Q: What surface of the target does this binder cover?

A: The target is Syd, a SecY-interacting protein from Alteromonadaceae. The 74-residue minibinder lays its strands over a largely nonpolar helical face and nearby strands, reaching loops that carry acidic side chains. All structures and outcomes here are computed predictions, not assay results.

Q: The target sequence is: MSVQIDDALKQFFTLKQDNQQWVEYDCEWTSPCVNKVDEAQGLCSWQPIQREQSVNLDNINQALSLELHPDVVAFYCSFFAPTLDAEFAGNQLNLIQAWNAQDFTILQENIIGHLLMKQKLKQAPTVFIAATDDDQYIISVDNQTGAVMLEMVGRNPQRQLADSLASFILQLS

The binder, our first template, starts as: MIEEEIMTKKEAKEFIKELIENAKSSFIASIYPGRGKSRRIWLNLVVDDKDDEQSVYQFVFDDRTDKAKVRKVR

Here is the predicted structure of the unmutated complex.
Amino acid sequence: MSVQIDDALKQFFTLKQDNQQWVEYDCEWTSPCVNKVDEAQGLCSWQPIQREQSVNLDNINQALSLELHPDVVAFYCSFFAPTLDAEFAGNQLNLIQAWNAQDFTILQENIIGHLLMKQKLKQAPTVFIAATDDDQYIISVDNQTGAVMLEMVGRNPQRQLADSLASFILQLS
Amino acid sequence: MIEEEIMTKKEAKEFIKELIENAKSSFIASIYPGRGKSRRIWLNLVVDDKDDEQSVYQFVFDDRTDKAKVRKVR
């Protein structure tokens, strides 16, 4: 696993914990991340849960005959954590993480679907890492270069936001 | 098709069925971005018509409402 991605995520999670950013709680969709539950507000505090180093996305590589960028693998396989609100250069986003094991399975299915869509549209492979407040745009990693891109759904990425995923995460507030 | 249209989830499902039925072939991909303030589910529908022209529709469903947004992307 990439130490740069692991360290960047730890810094980001610490920032969000220090800001006391609680998340939605659903007792039917719980997580090892859950700390304190506020049932009246439907919220919980949380902590990131470091996953075993054996966790990988090799099934995606096999299914699609491609190699996922190692930064993408580290980003999704290092922790269980909530998807959290963040800003990059003044723009709102939700940085995606797997909440629990079932969410990790759903995430893998969504990544496969996204990559298959890119293939069907004859577009270069990317992997999403964040949703934006504009439904037209996601933030993705270019699978060949590792650069973080602003991508309009159904199109090739339009603009580079950062040279690397670690650099992108370290700039989040 | 307009740039963006808001409809019910039922209307969106019926529209998806119509698009698939009229297409030569179709492909669906979805994104579930996980927990956040708004739990959006993005469903991207790619259709090829009888002339092999591709269209891409994005449907966005929000678990907290009975509404869906649809946009023809290309």

Binder strand residue Val46 rests on the target's helical Met117, Lys120 and Leu121. May I ask whether V46W is bad news for binding?

A: Yes, the prediction is very bad news. No reliable pose emerges, perhaps because tryptophan is too bulky to fit against the helix.

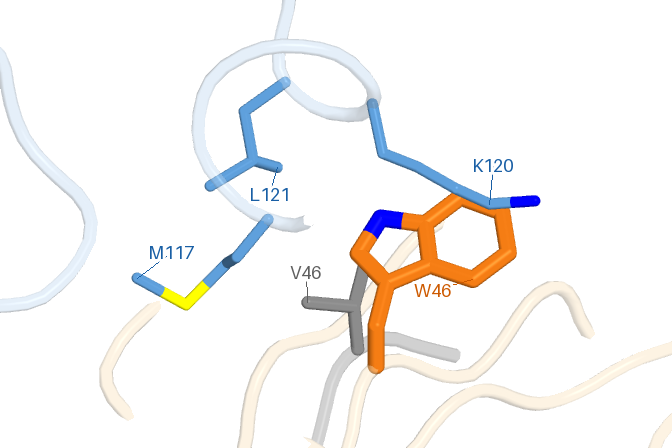
V46W beside target Met117, Lys120 and Leu121, with the old side chain gray, the new one orange and target residues blue. Throughout, dashed lines are the polar contacts of just the one model drawn; the discussion ignores those that don't recur across predictions.

Q: Binder loop residue Arg35 lies against target Trp29 and Trp99. Is binding impaired by R35E?

A: Yes, predicted binding is impaired. The mutant cannot be placed with confidence, so no contacts explain the loss.

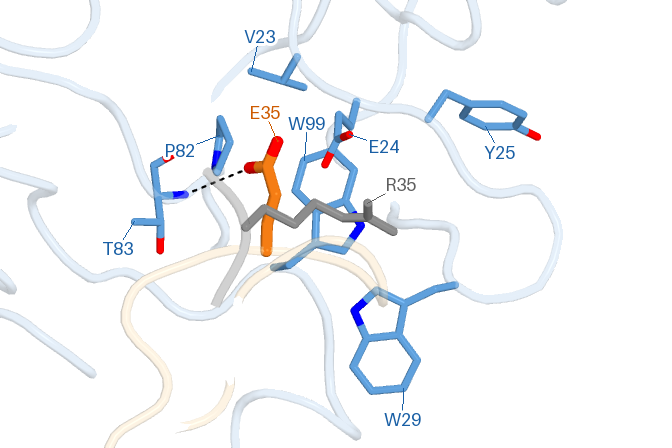
R35E near target Glu24, Trp29 and Trp99.

Q: Binder strand residue Gln58 touches target Val153 and hydrogen-bonds to the backbone of target Asp135. Should Q58L be considered a gain-of-binding mutant?

A: No, it is predicted to lose binding. Leucine still meets Val153 but cannot form the hydrogen bond, a likely cost. Binder Ala29 and Val46 also lose touch with target Met117.

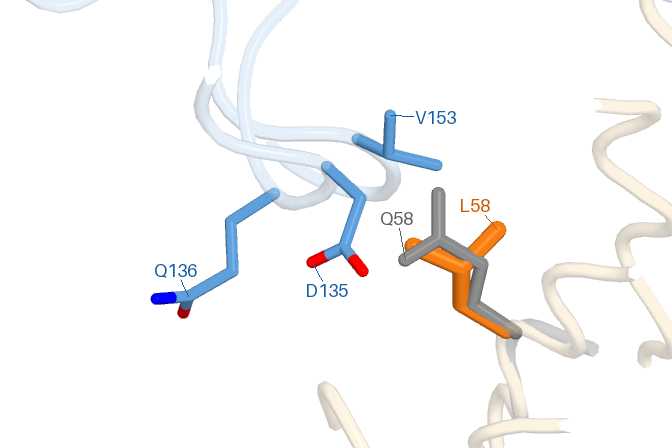
Q58L with target Asp135, Gln136 and Val153.

Q: Suppose V46S replaces the valine facing target Met117, Lys120 and Leu121. Is this a poorer binder?

A: Yes, a far poorer one in the model, with no dependable pose. Since small, polar serine and large tryptophan both fare badly, the site seems to need a compact nonpolar group.

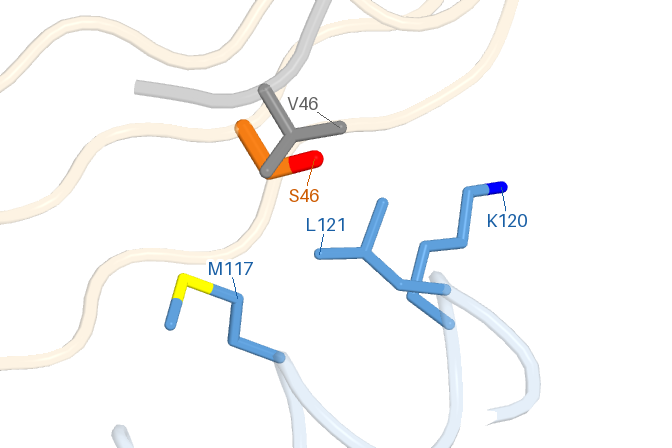
V46S with target Met117, Lys120 and Leu121.

Q: Binder strand residue Ser30 makes a backbone hydrogen bond to target Asn110. Is binding lost with S30A?

A: No, predicted binding is preserved. The backbone bond survives, suggesting that the hydroxyl is dispensable. The template stays unchanged.

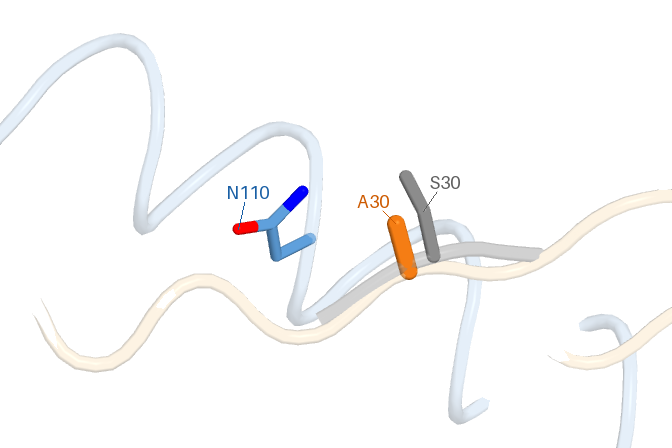
S30A beside target Asn110.

Q: Next to it, binder Ala29 nestles against Gly113 and Met117 of the target helix. Is A29V bad news?

A: Yes, computed binding is far worse, and no convincing complex forms. The target's glycine probably allows an approach so close that a methyl group fits but branched valine does not.

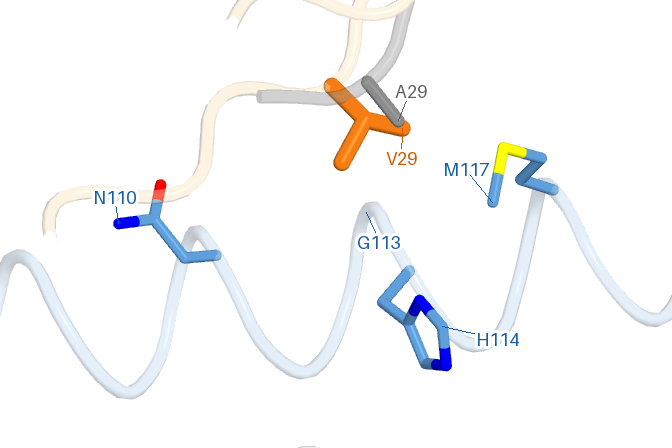
A29V with target Asn110, Gly113, His114 and Met117.

Q: Arg71, on the binder's last strand, leans on target Gln136. Is binding impaired by R71L?

A: No, it is predicted to hold. Leucine keeps that contact, so charge seems unnecessary for it. Binder Ile2 gains target Met152, while binder Arg40 loses its bond to target Thr132. The template keeps arginine.

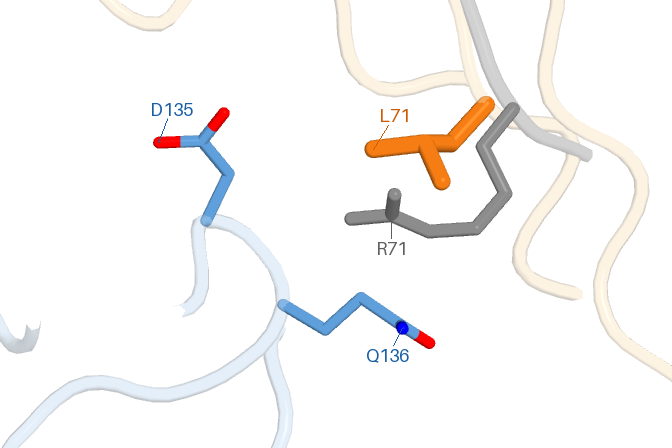
R71L with target Asp135 and Gln136.

Q: In the binder loop, Arg35 contacts target Trp29 and Trp99, while Lys37 grazes target Glu24 and Asp85. Should R35T/K37Y count as a gain of binding?

A: No, it is a large predicted loss. There is no trustworthy pose to interpret, and neither replacement can be blamed alone.

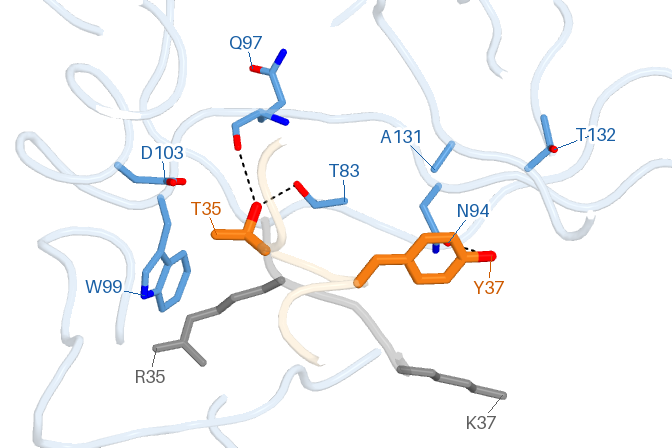
R35T/K37Y with target residues including Thr83, Asn94 and Trp99.

Q: Suppose R35Q alone replaces that arginine beside the target's tryptophans. Does the binder become poorer?

A: No, it is predicted to be better, and R35Q enters the template. Gln35 contacts target Pro82 and Trp99 and hydrogen-bonds to the backbone of target Thr83. Binder Gly34 takes over from Pro33 in bonding to Thr83, and binder Ser38 bonds to target Glu24. The shorter polar side chain may let the loop settle more snugly.

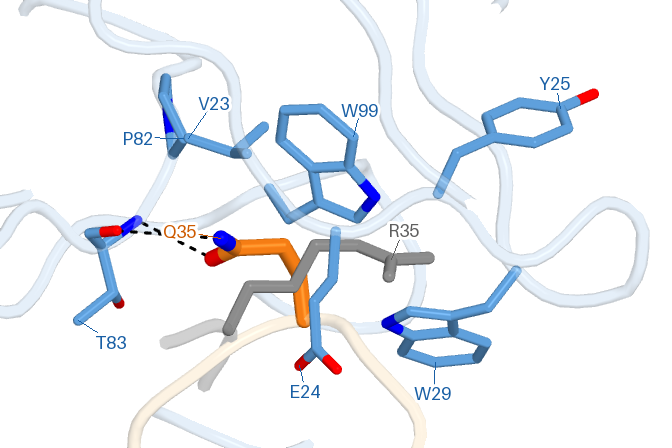
R35Q with target Trp29, Pro82, Thr83 and Trp99.

Q: Binder Lys37 now only brushes target Glu24 and Asp26. Is binding lost with K37R?

A: Yes, modelled binding declines. Arginine forms a salt bridge with target Asp85, but binder Gln35 lets go of target Pro82 and Thr83, and binder Ser38 loses its backbone bond to target Glu24. The new bridge may pull the loop out of place.

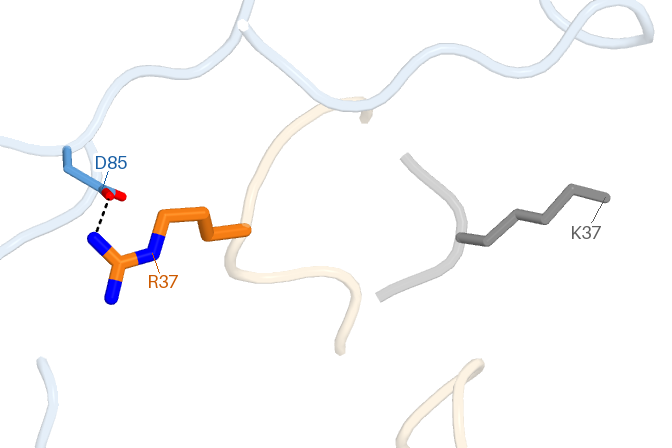
K37R near target Asp85, with the old binder laid onto the new pose.

Q: On the binder's strands, Phe27 covers target Gly113, Leu116, Met117 and Lys120, and Val60 meets target Asp135. Is F27N/V60H bad news for binding?

A: Yes, very bad news by prediction, with no settled pose. Removing nonpolar cover from the helix is a plausible cause, though the histidine may also contribute.

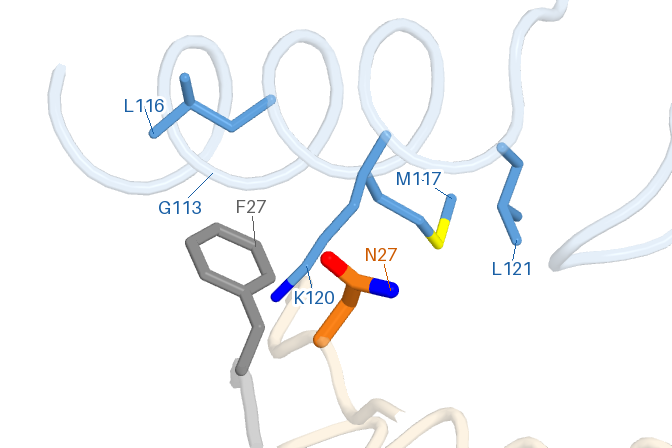
F27N with target Gly113, Leu116, Met117, Lys120 and Leu121.

Q: Binder loop residue Arg64 forms a salt bridge with target Glu24. Is binding impaired by R64E?

A: Yes, it is expected to weaken. Glutamate finds no lasting partner, and contacts shift elsewhere. Trading attraction for a like charge near Glu24 is the likely problem.

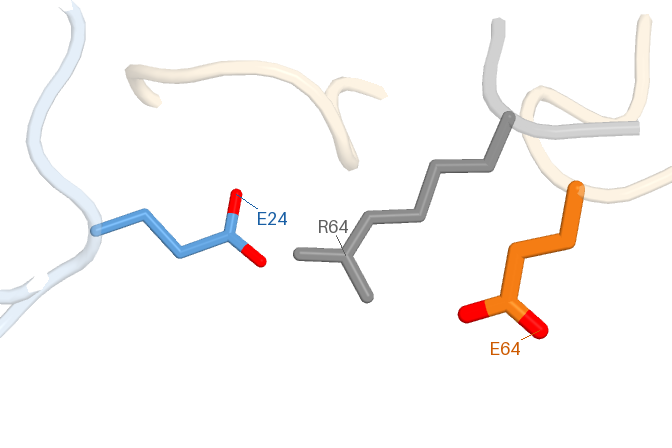
R64E beside target Glu24.

Q: Binder Phe27 lies across the target helix, and binder Ser30 bonds through its backbone to target Asn110. Should F27I/S30V be considered a gain-of-binding mutant?

A: Yes, the predicted gain is large, and both replacements join the template. Ile27 retains target Leu116, Met117 and Lys120, while Val30 presses against Asn110. Binder Ser25 and Gln54 gain hydrogen bonds to Lys120, and binder Arg71 replaces Arg40 in pairing with target Asp135, although binder Trp42 loses some contacts. Both new residues are beta-branched and may stabilize the strand, but their contributions cannot be separated.

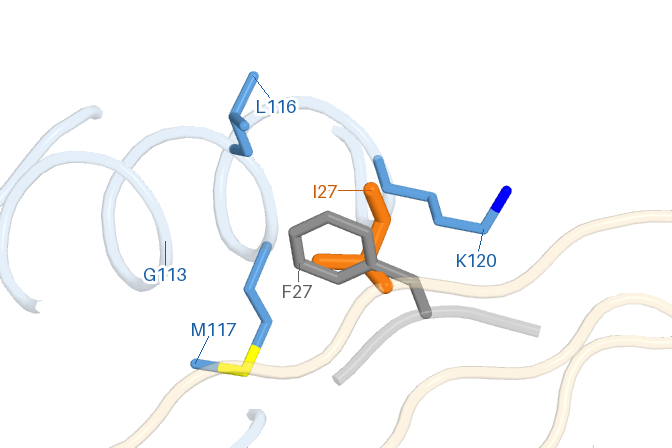
F27I with target Gly113, Leu116, Met117 and Lys120.

Q: Further along that strand, binder Pro33 now touches target Ala131. Suppose P33V is present. Is the binder poorer?

A: No, the model favors it, so P33V is carried forward. Valine reaches target Asn94 as well as Ala131, and binder Arg40 gains a hydrogen bond to Asn94. Valine probably suits the strand better than proline while covering more of the target.

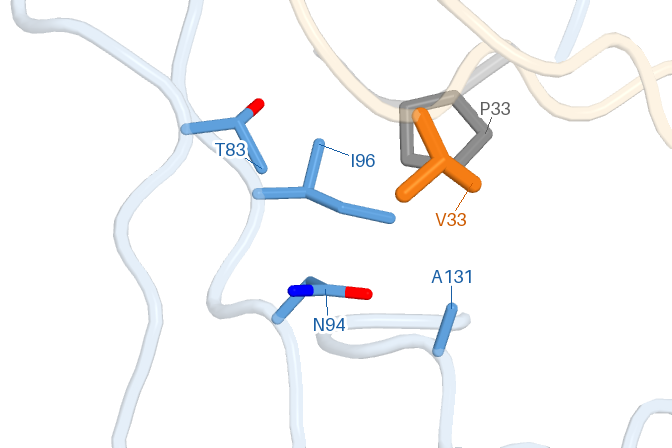
P33V with target Thr83, Asn94, Ile96 and Ala131.

Q: Binder strand residue Asp48 makes a salt bridge with target Lys120. Is binding lost with D48E?

A: No, computed binding is preserved. Glutamate keeps the bridge and lies along the lysine, but binder Val46 loses Lys120 and binder Gln54 loses target Leu121. These changes may cancel, and the template retains aspartate.

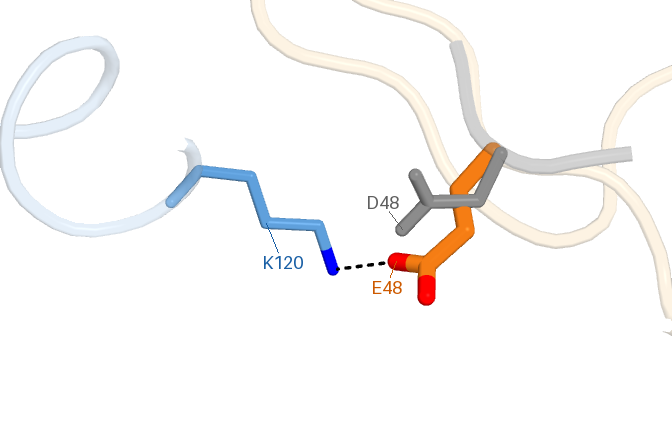
D48E beside target Lys120.

Q: Binder Gln35 touches target Pro82 and Trp99 and bonds to the backbone of target Thr83. Is Q35E bad news?

A: No, the prediction is neither good nor bad, and glutamine stays. Glutamate keeps those contacts and adds a bond to the Thr83 side chain. It does worse than arginine in the starting binder, so its effect seems to depend on the surrounding replacements.

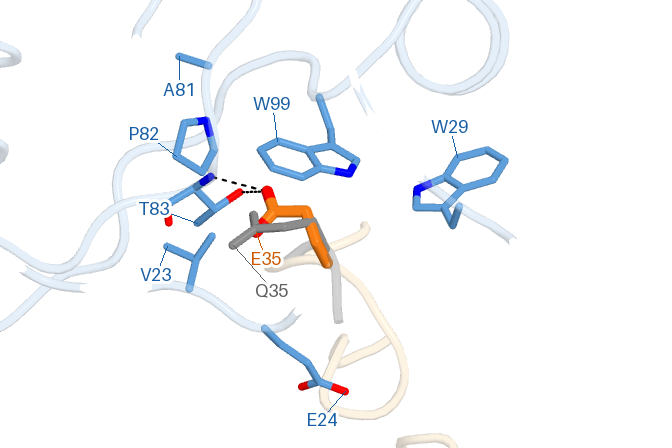
Q35E with target Pro82, Thr83 and Trp99.

Q: Binder strand residue Ser26 hardly reaches target Lys120. Is binding impaired by S26Y?

A: No, predicted binding is about the same, and serine stays. Tyrosine makes equally little contact, probably because this side chain points away from the target.

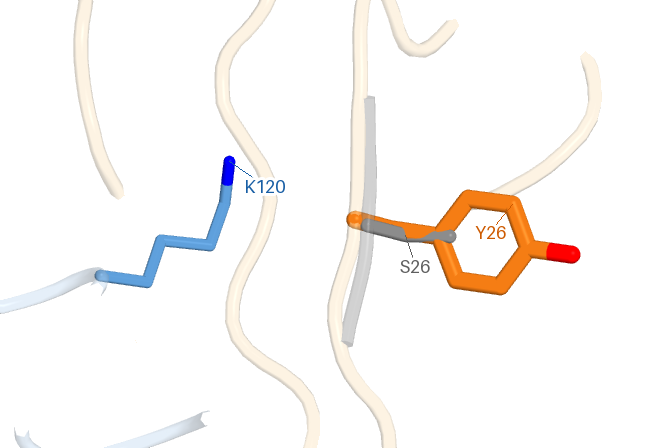
S26Y near target Lys120.

Q: Binder loop residue Gly34 skims target Thr83, and binder strand residue Asn44 contacts target Met117 and Val153. Should G34S/N44T count as a gain of binding?

A: No, it loses binding in the model. Ser34 makes only glancing contact, and Thr44 keeps Met117 but misses Val153. Hydrogen bonds shift elsewhere, and binder Val33 and Gln35 lose some packing. Either threonine's shorter reach or reduced loop flexibility could be responsible.

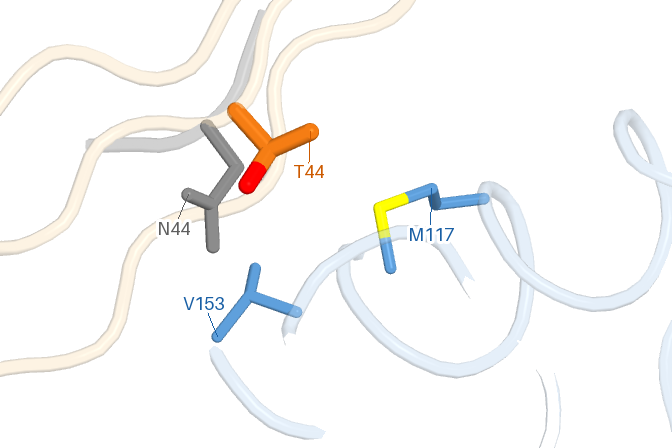
N44T with target Met117 and Val153.

Q: Which design comes out best overall?

A: The template carrying F27I/S30V/P33V/R35Q, which has a confidently modelled interface and is predicted to bind far better than the start. Its sequence is: MIEEEIMTKKEAKEFIKELIENAKSSIIAVIYVGQGKSRRIWLNLVVDDKDDEQSVYQFVFDDRTDKAKVRKVR

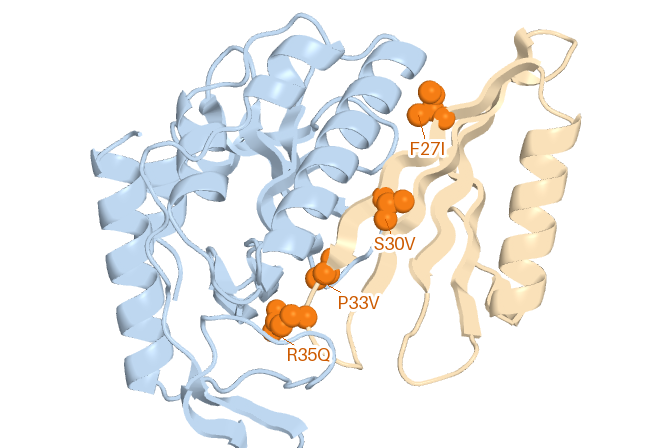
The whole final complex, with the target pale blue, the binder pale orange and the side chains that differ from the start as orange spheres.

Q: What does this target want from a binder?

A: The predictions favor closely fitted nonpolar side chains against the target helix around Leu116, Met117, Lys120 and Leu121. On the binder, that means tiny Ala29, compact Val46, and Ile27 together with Val30. Binder Val33 extends the contact to target Asn94 and Ala131.

Around that core, they favor polar partners: binder Gln35 for the backbone of target Thr83, binder Gln58 for the backbone of target Asp135, and binder Arg64 for target Glu24. Either acidic residue at binder position 48 suits target Lys120, and binder positions 26 and 71 tolerate the replacements tried.

They disfavor extra bulk at binder positions 29 and 46, serine at 46, leucine at 58 and charge reversal at 64. They also disfavor arginine at 37, whose new salt bridge comes at the expense of the loop's existing contacts.